# Designing a minibinder against RsfS

A tryptophan sits in a loop of ribosomal silencing factor RsfS from Euzebya, its broad ring part of a site that mixes nonpolar and charged side chains. What should a 63-residue minibinder offer such a surface?

Target: MPISTETITTTGDADLDRIRDQVLTAAEAACEKLAKDVAIMHVGPLVGITDYFLVFSTTNDRQLGSAVDEVEHQLRERHARKPIGREGQKESGWVVLDFGDFVVHAFTAAQRDVYELERLWSDAPRVPFTDPAAAAADG

Starting binder: QDIREEFRRKYREARERIQKENAGESPEEIRKKEWKAYKDLFKEYQKKAEEEEEKEKEEKKNQ

Backbone model:
Amino acid sequence: MPISTETITTTGDADLDRIRDQVLTAAEAACEKLAKDVAIMHVGPLVGITDYFLVFSTTNDRQLGSAVDEVEHQLRERHARKPIGREGQKESGWVVLDFGDFVVHAFTAAQRDVYELERLWSDAPRVPFTDPAAAAADG
Amino acid sequence: QDIREEFRRKYREARERIQKENAGESPEEIRKKEWKAYKDLFKEYQKKAEEEEEKEKEEKKNQ
Repeated sequence: MPISTETITTTGDADLDRIRDQVLTAAEAACEKLAKDVAIMHVGPLVGITDYFLVFSTTNDRQLGSAVDEVEHQLRERHARKPIGREGQKESGWVVLDFGDFVVHAFTAAQRDVYELERLWSDAPRVPFTDPAAAAADG
Repeated sequence: QDIREEFRRKYREARERIQKENAGESPEEIRKKEWKAYKDLFKEYQKKAEEEEEKEKEEKKNQ
């Protein structure tokens, strides 16, 4: 396949909307395991290797593993997607799930405070996201 | 000075080099090398961020 981006389209882009829906599913899955500080960034133009970063934090290593597992579970069940790569360990406080079109960066809170990926990629537009539990409580 | 600008600059330069040096390879192989560059540079960034954090703690402790 030549290095062609013919399927990457613009505003109203159905492929980008589909990818964003999957990232939102991953964010919801993390929230079901009580992840905090969930951020979704449209990094495509800045990073090039993927379209979105999902970043979230958990309190400890066990919760980190649980949140990552739930993300994998829901992406498989709801979108028939699975990672093409997985990096890091929950014991190190940082796990990466590479889905190709988006990448999940999961941190313990301690590691999150040091790395601050949002500030690293501060020029990337944010995708709005509200924890479903918080939204339901308003209702 | 700004460790975030330094990381972004180094990563952009690494991507450009990788794309030039690997123009004949598949997009998948190029992406793999770009991911490695990202991760390696992010570890440098991690170290610098940890050093910044350590300096900030030391300054607050001395105030």

All structures here are modelled, and all binding effects are predicted from them rather than measured.

The binder's first helix lies against that tryptophan, target W121, and target V47 and L120. Its second runs from target I49 past W94 to Y115. Each round makes two binder substitutions in the reference, the best design so far.

## Round 1: R15H + Q46Y

What happens if each helix gains an aromatic ring?

Result: Computed binding goes down. In the reference, binder R15 hydrogen-bonds to the backbone of target V47, and binder Q46 to target Y115. The variant cannot be placed reliably, so the fate of those bonds is unknown.

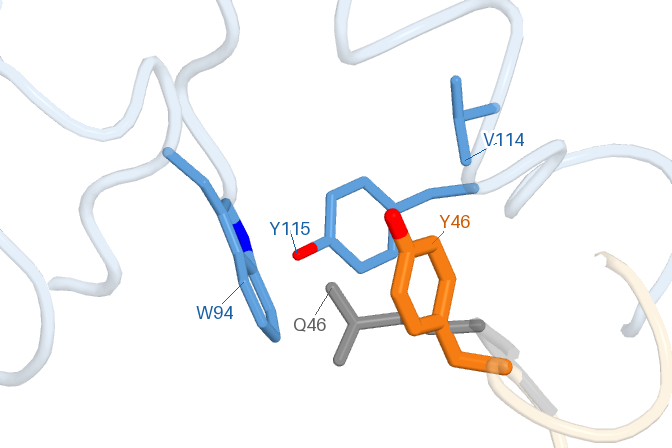
Q46Y near target W94, V114 and Y115, with the old side chain gray, the new orange and the target blue. Dashes in these pictures mark polar contacts in a single prediction; the description keeps to bonds found in a majority of the models.

## Round 2: R4P + K39I

What follows from removing two positive charges?

Result: The variant ranks higher and becomes the reference. Salt bridges to target E116 and E87 disappear, but binder I39 rests against target E87 and W94, and binder K43 also reaches that tryptophan. The added packing may outweigh the lost charge pairs, though neither substitution is tested alone.

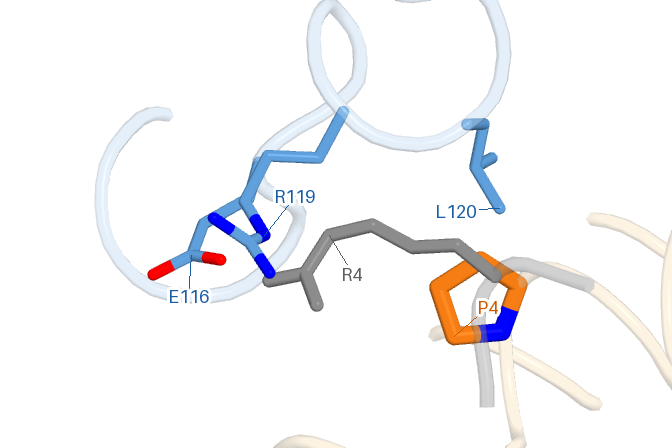
R4P beside target E116, R119 and L120.

## Round 3: Y38I + F42L

Can aliphatic side chains stand in for two rings on helix 2?

Result: The pair is predicted to be deleterious. Binder F42 touches target W94, H105, F107, Y115, L117 and L120; leucine keeps only W94. Binder position 38 trades target F53 for V47. Smaller side chains probably leave this surface underfilled.

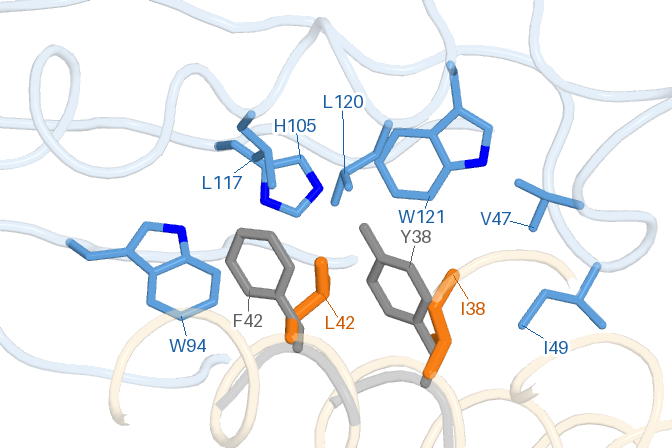
Y38I + F42L among target V47, W94, H105, L117, L120 and W121.

## Round 4: Q1S + K33L

Do the amino terminus and a helix 2 lysine matter?

Result: Computed binding goes up, and both substitutions carry forward. Neither position contacts the target consistently, before or after. Elsewhere, binder Y38 gains packing against target I49, and binder E50 a hydrogen bond to target Y115, but no direct contact explains the gain.

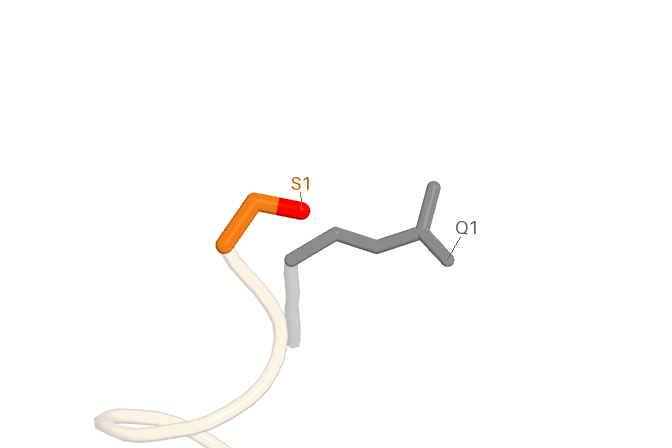
Q1S, with no target residue near enough to draw.

## Round 5: R8K + A49V

What do two conservative swaps do?

Result: They are predicted to be neutral, so the reference stands. Binder K8 keeps arginine's hydrogen bond to the backbone of target L120, while losing target W121 and the salt bridge to D123. Binder V49 adds contact with target V114. These effects may be small, or may cancel.

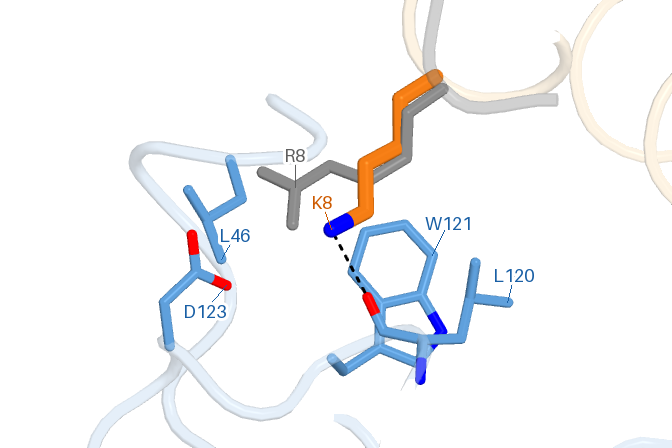
R8K near target L46, L120, W121 and D123.

## Round 6: F42H + Q46F

Suppose position 42 becomes more polar, and position 46, a turn along, aromatic?

Result: The design ranks lower. Binder H42 gains a backbone hydrogen bond with target Y115 but loses target H105, while binder F46 leaves target W94 for E116, R119 and L120. Histidine may be too polar for the patch that phenylalanine covers.

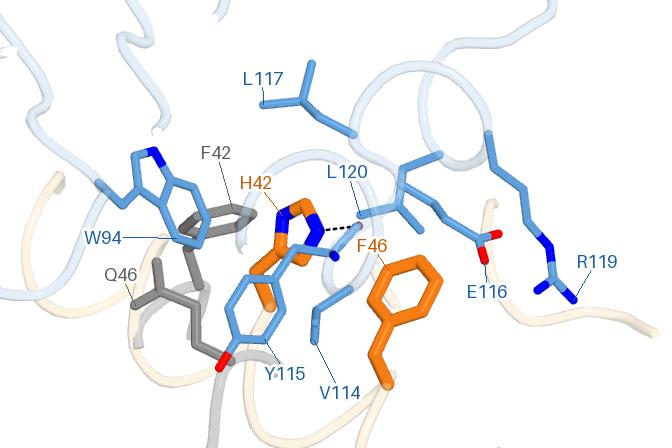
F42H + Q46F amid target W94, Y115, E116, L117, R119 and L120.

## Round 7: A49L + E50L

How do two leucines fare farther along helix 2?

Result: Computed binding is about level, and the reference is kept. Binder A49 and E50 both touch target Y115, the glutamate with a hydrogen bond, whereas neither leucine finds a lasting partner. This edge seems to contribute little.

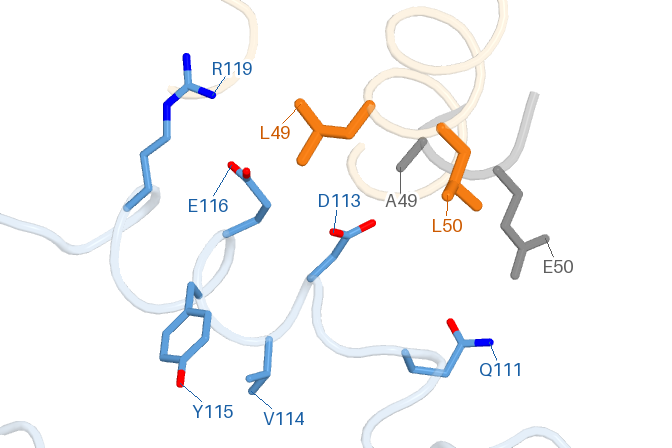
A49L + E50L near target Q111, V114 and Y115.

## Round 8: R31L + I39H

What if helix 2 takes leucine at 31 and histidine at 39?

Result: Computed binding falls sharply. In the reference, binder R31 forms a salt bridge with target D98 and hydrogen-bonds to the backbone of target I49 and G100; binder I39 touches target E87. Leucine's side chain cannot make those polar bonds, a plausible cause, although the variant's placement is too uncertain to check.

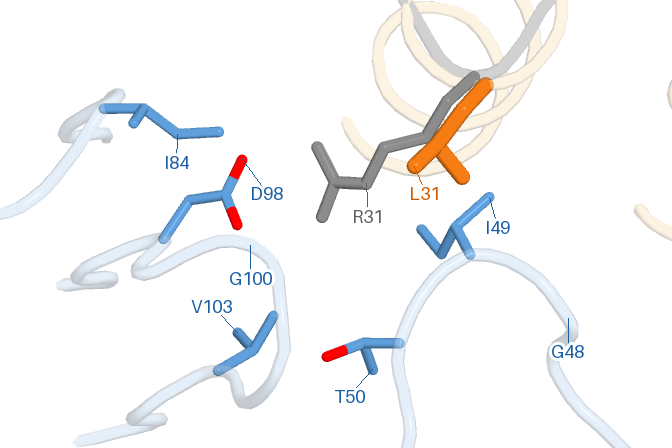
R31L, overlaid on the earlier design's pose, near target I49, D98 and G100.

## Round 9: F7Q + R31H

Can histidine serve at 31, alongside glutamine in helix 1?

Result: This variant ranks far lower. Binder H31 hydrogen-bonds to target D98, but the salt bridge and backbone bonds are gone. Binder Q7 keeps target L120 and loses W121. Both arginine's reach and phenylalanine's ring may be missed.

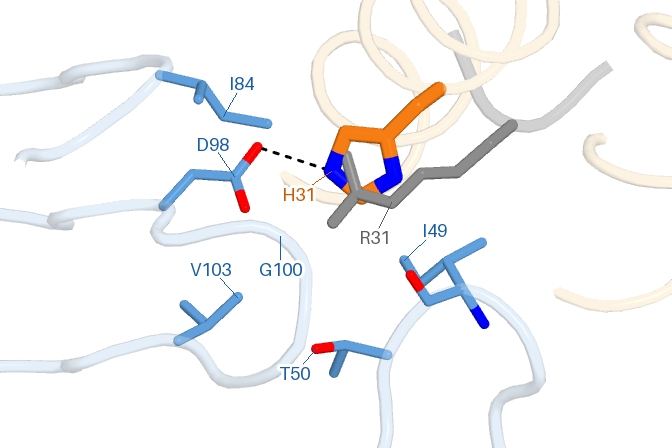
R31H near target I49, D98 and G100.

## Round 10: F7E + R15I

What if helix 1 gains an acid and loses a base?

Result: The prediction is strongly deleterious. Position 7 again loses target W121, and a carboxylate probably suits that nonpolar spot poorly. Binder I15 meets target I49, where arginine only grazed V47 and G48. Binder Y11 also loses its hold on target V47.

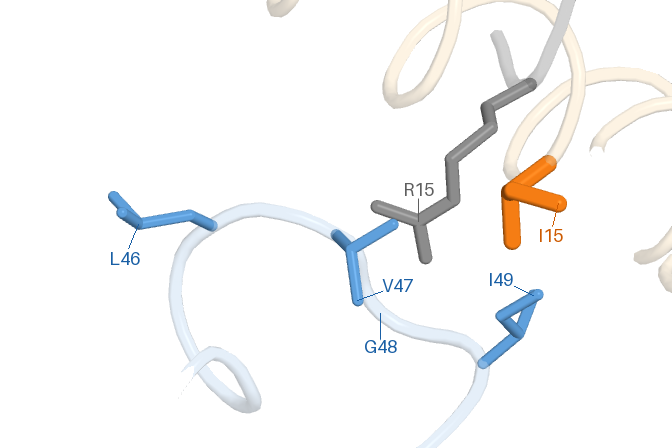
R15I beside target L46, V47, G48 and I49.

## Round 11: P4K + E53K

What does a lysine toward each end of the binder do?

Result: The pair is predicted to be beneficial and gives a new reference. Where proline merely brushed target L120, binder K4 packs against target R119 and L120 and forms a salt bridge with E116. Position 53 stays on the fringe. The restored charge pair is a likely contributor, though overall charge changes too.

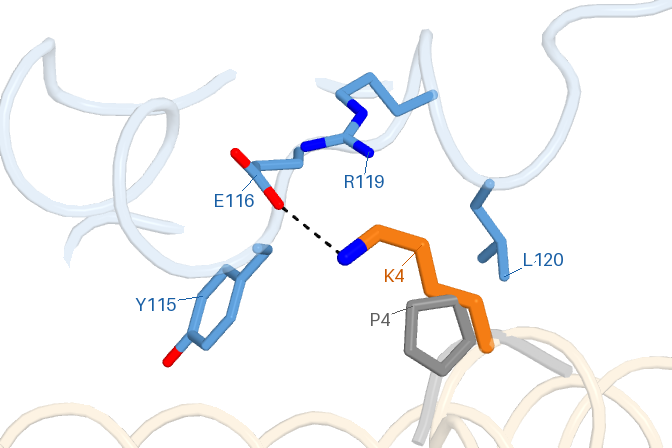
P4K beside target Y115, E116, R119 and L120.

## Round 12: I39S + Q46V

How does helix 2 respond to two smaller side chains?

Result: Computed binding drops. Binder S39 hydrogen-bonds to target E87 and binder V46 still touches target Y115, but both positions lose target W94. As in round 2, covering that tryptophan appears more valuable than a polar bond from position 39.

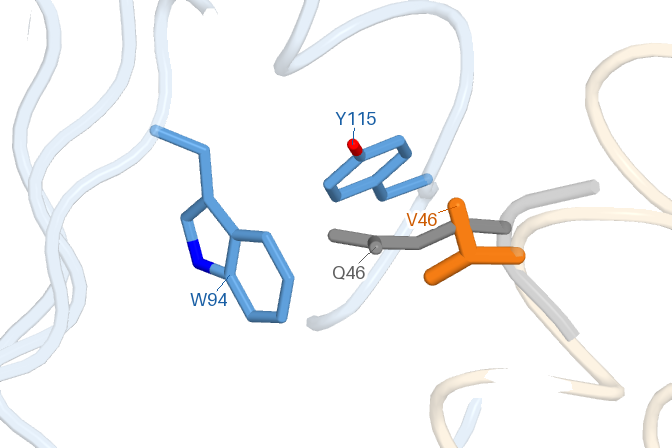
Q46V beside target W94 and Y115.

## Round 13: R8M + R15K

Can methionine and lysine replace two helix 1 arginines?

Result: The design ranks far below the reference. Binder M8 still lies against target L120 and W121 but loses the backbone hydrogen bond and the bridge to target D123. Binder K15 gains a backbone bond to target V47, while binder K4 loses target E116. The lost polar contacts may add up.

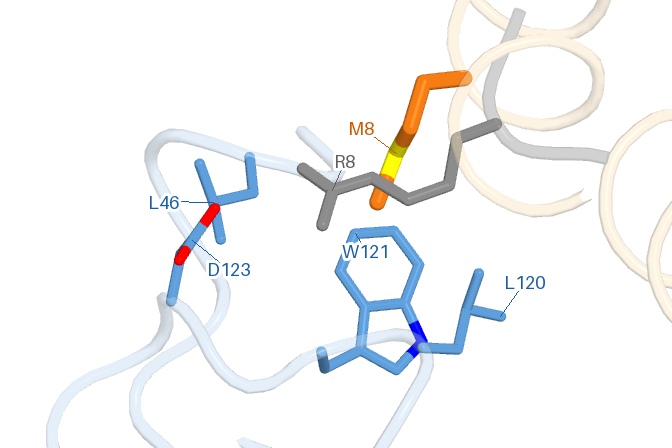
R8M near target L46, L120, W121 and D123.

## Round 14: R8Q + Q46G

And glutamine at 8, with no side chain at 46?

Result: The ranking is about the same, leaving the reference in place. Like lysine, binder Q8 keeps the backbone bond to target L120 without the D123 bridge, suggesting that the hydrogen bond matters more. Binder G46 gives up most of glutamine's packing at little apparent cost.

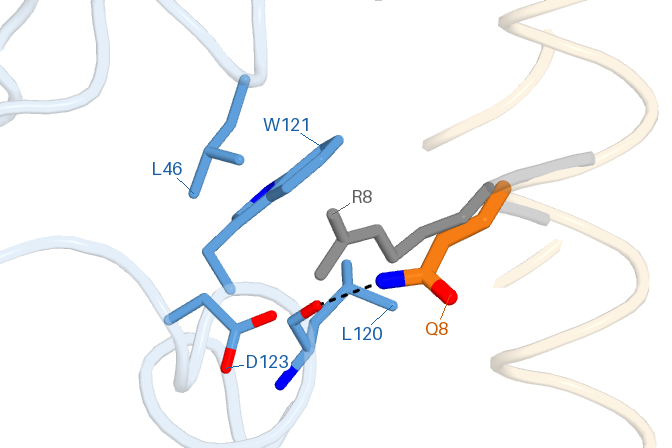
R8Q near target L46, L120, W121 and D123.

## Round 15: W35L + Q46I

What comes of two branched nonpolar side chains on helix 2?

Result: Computed binding goes down steeply. Binder W35 spans target I49, V96, D98 and V103, while leucine reaches only D98. Binder I46 trades target W94 for V114. Since position 46 tolerates glycine, the missing indole is the likelier cause.

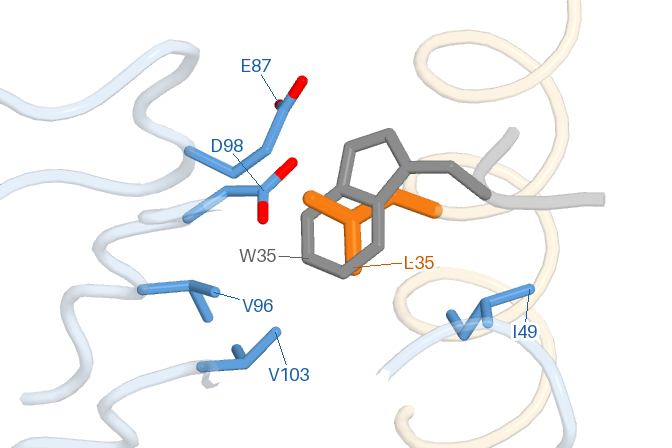
W35L near target I49, V96, D98 and V103.

## Round 16: F42Y + Q46F

What about a hydroxyl at 42 and a ring at 46?

Result: Together they are predicted to be highly deleterious. Binder Y42 keeps phenylalanine's partners, and binder F46 leaves target W94 for F107 and Q111. Binder K4 and E50 lose their bonds to target E116 and Y115. Hydroxyl burial or crowding may contribute, but the contacts do not clearly explain so large a drop.

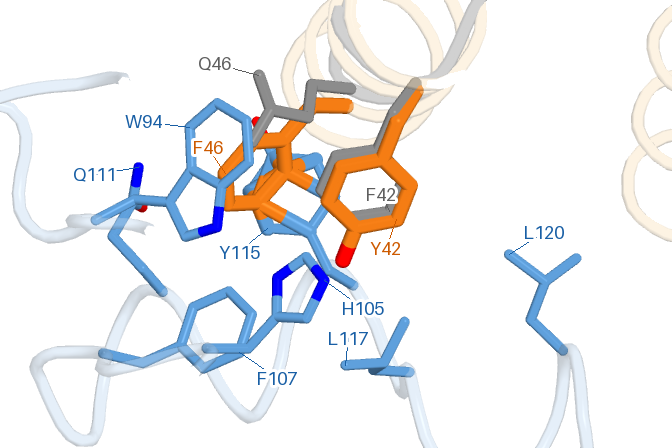
F42Y + Q46F among target W94, H105, F107, Q111 and Y115.

## What does RsfS want from a binder?

The best design comes from round 11 and ranks far above the start, carrying Q1S + R4K + K33L + K39I + E53K.

Final binder: SDIKEEFRRKYREARERIQKENAGESPEEIRKLEWKAYIDLFKEYQKKAEEEKEKEKEEKKNQ

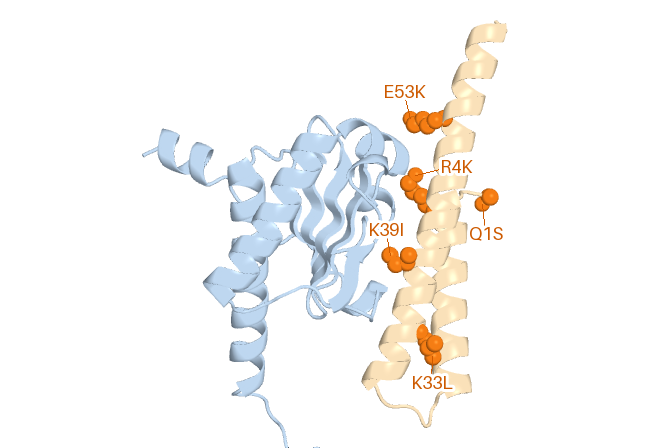
The final complex, with the target pale blue, the binder pale orange and side chains that differ from the start as orange spheres.

Because substitutions come in pairs, each position's role is an inference. The predictions favor an aromatic core on the binder: F7 against target L120 and W121, W35 over target I49, V96 and V103, Y38 by target F53, and F42 among target W94, H105 and L117. They also favor a nonpolar side chain at 39, such as isoleucine, beside target W94.

Around that core, they favor polar side chains with reach: arginine at 31 for target D98 and the nearby backbone, a hydrogen-bond donor at 8 for the backbone of target L120, and lysine at 4 for target E116. Binder Y11 and R15, facing target V47 and G48, seem best kept, although the tyrosine is never varied.

Binder positions 49 and 50 appear tolerant. The predictions disfavor shrinking the core rings or making them more polar, replacing R31, and placing branched or aromatic side chains at 46.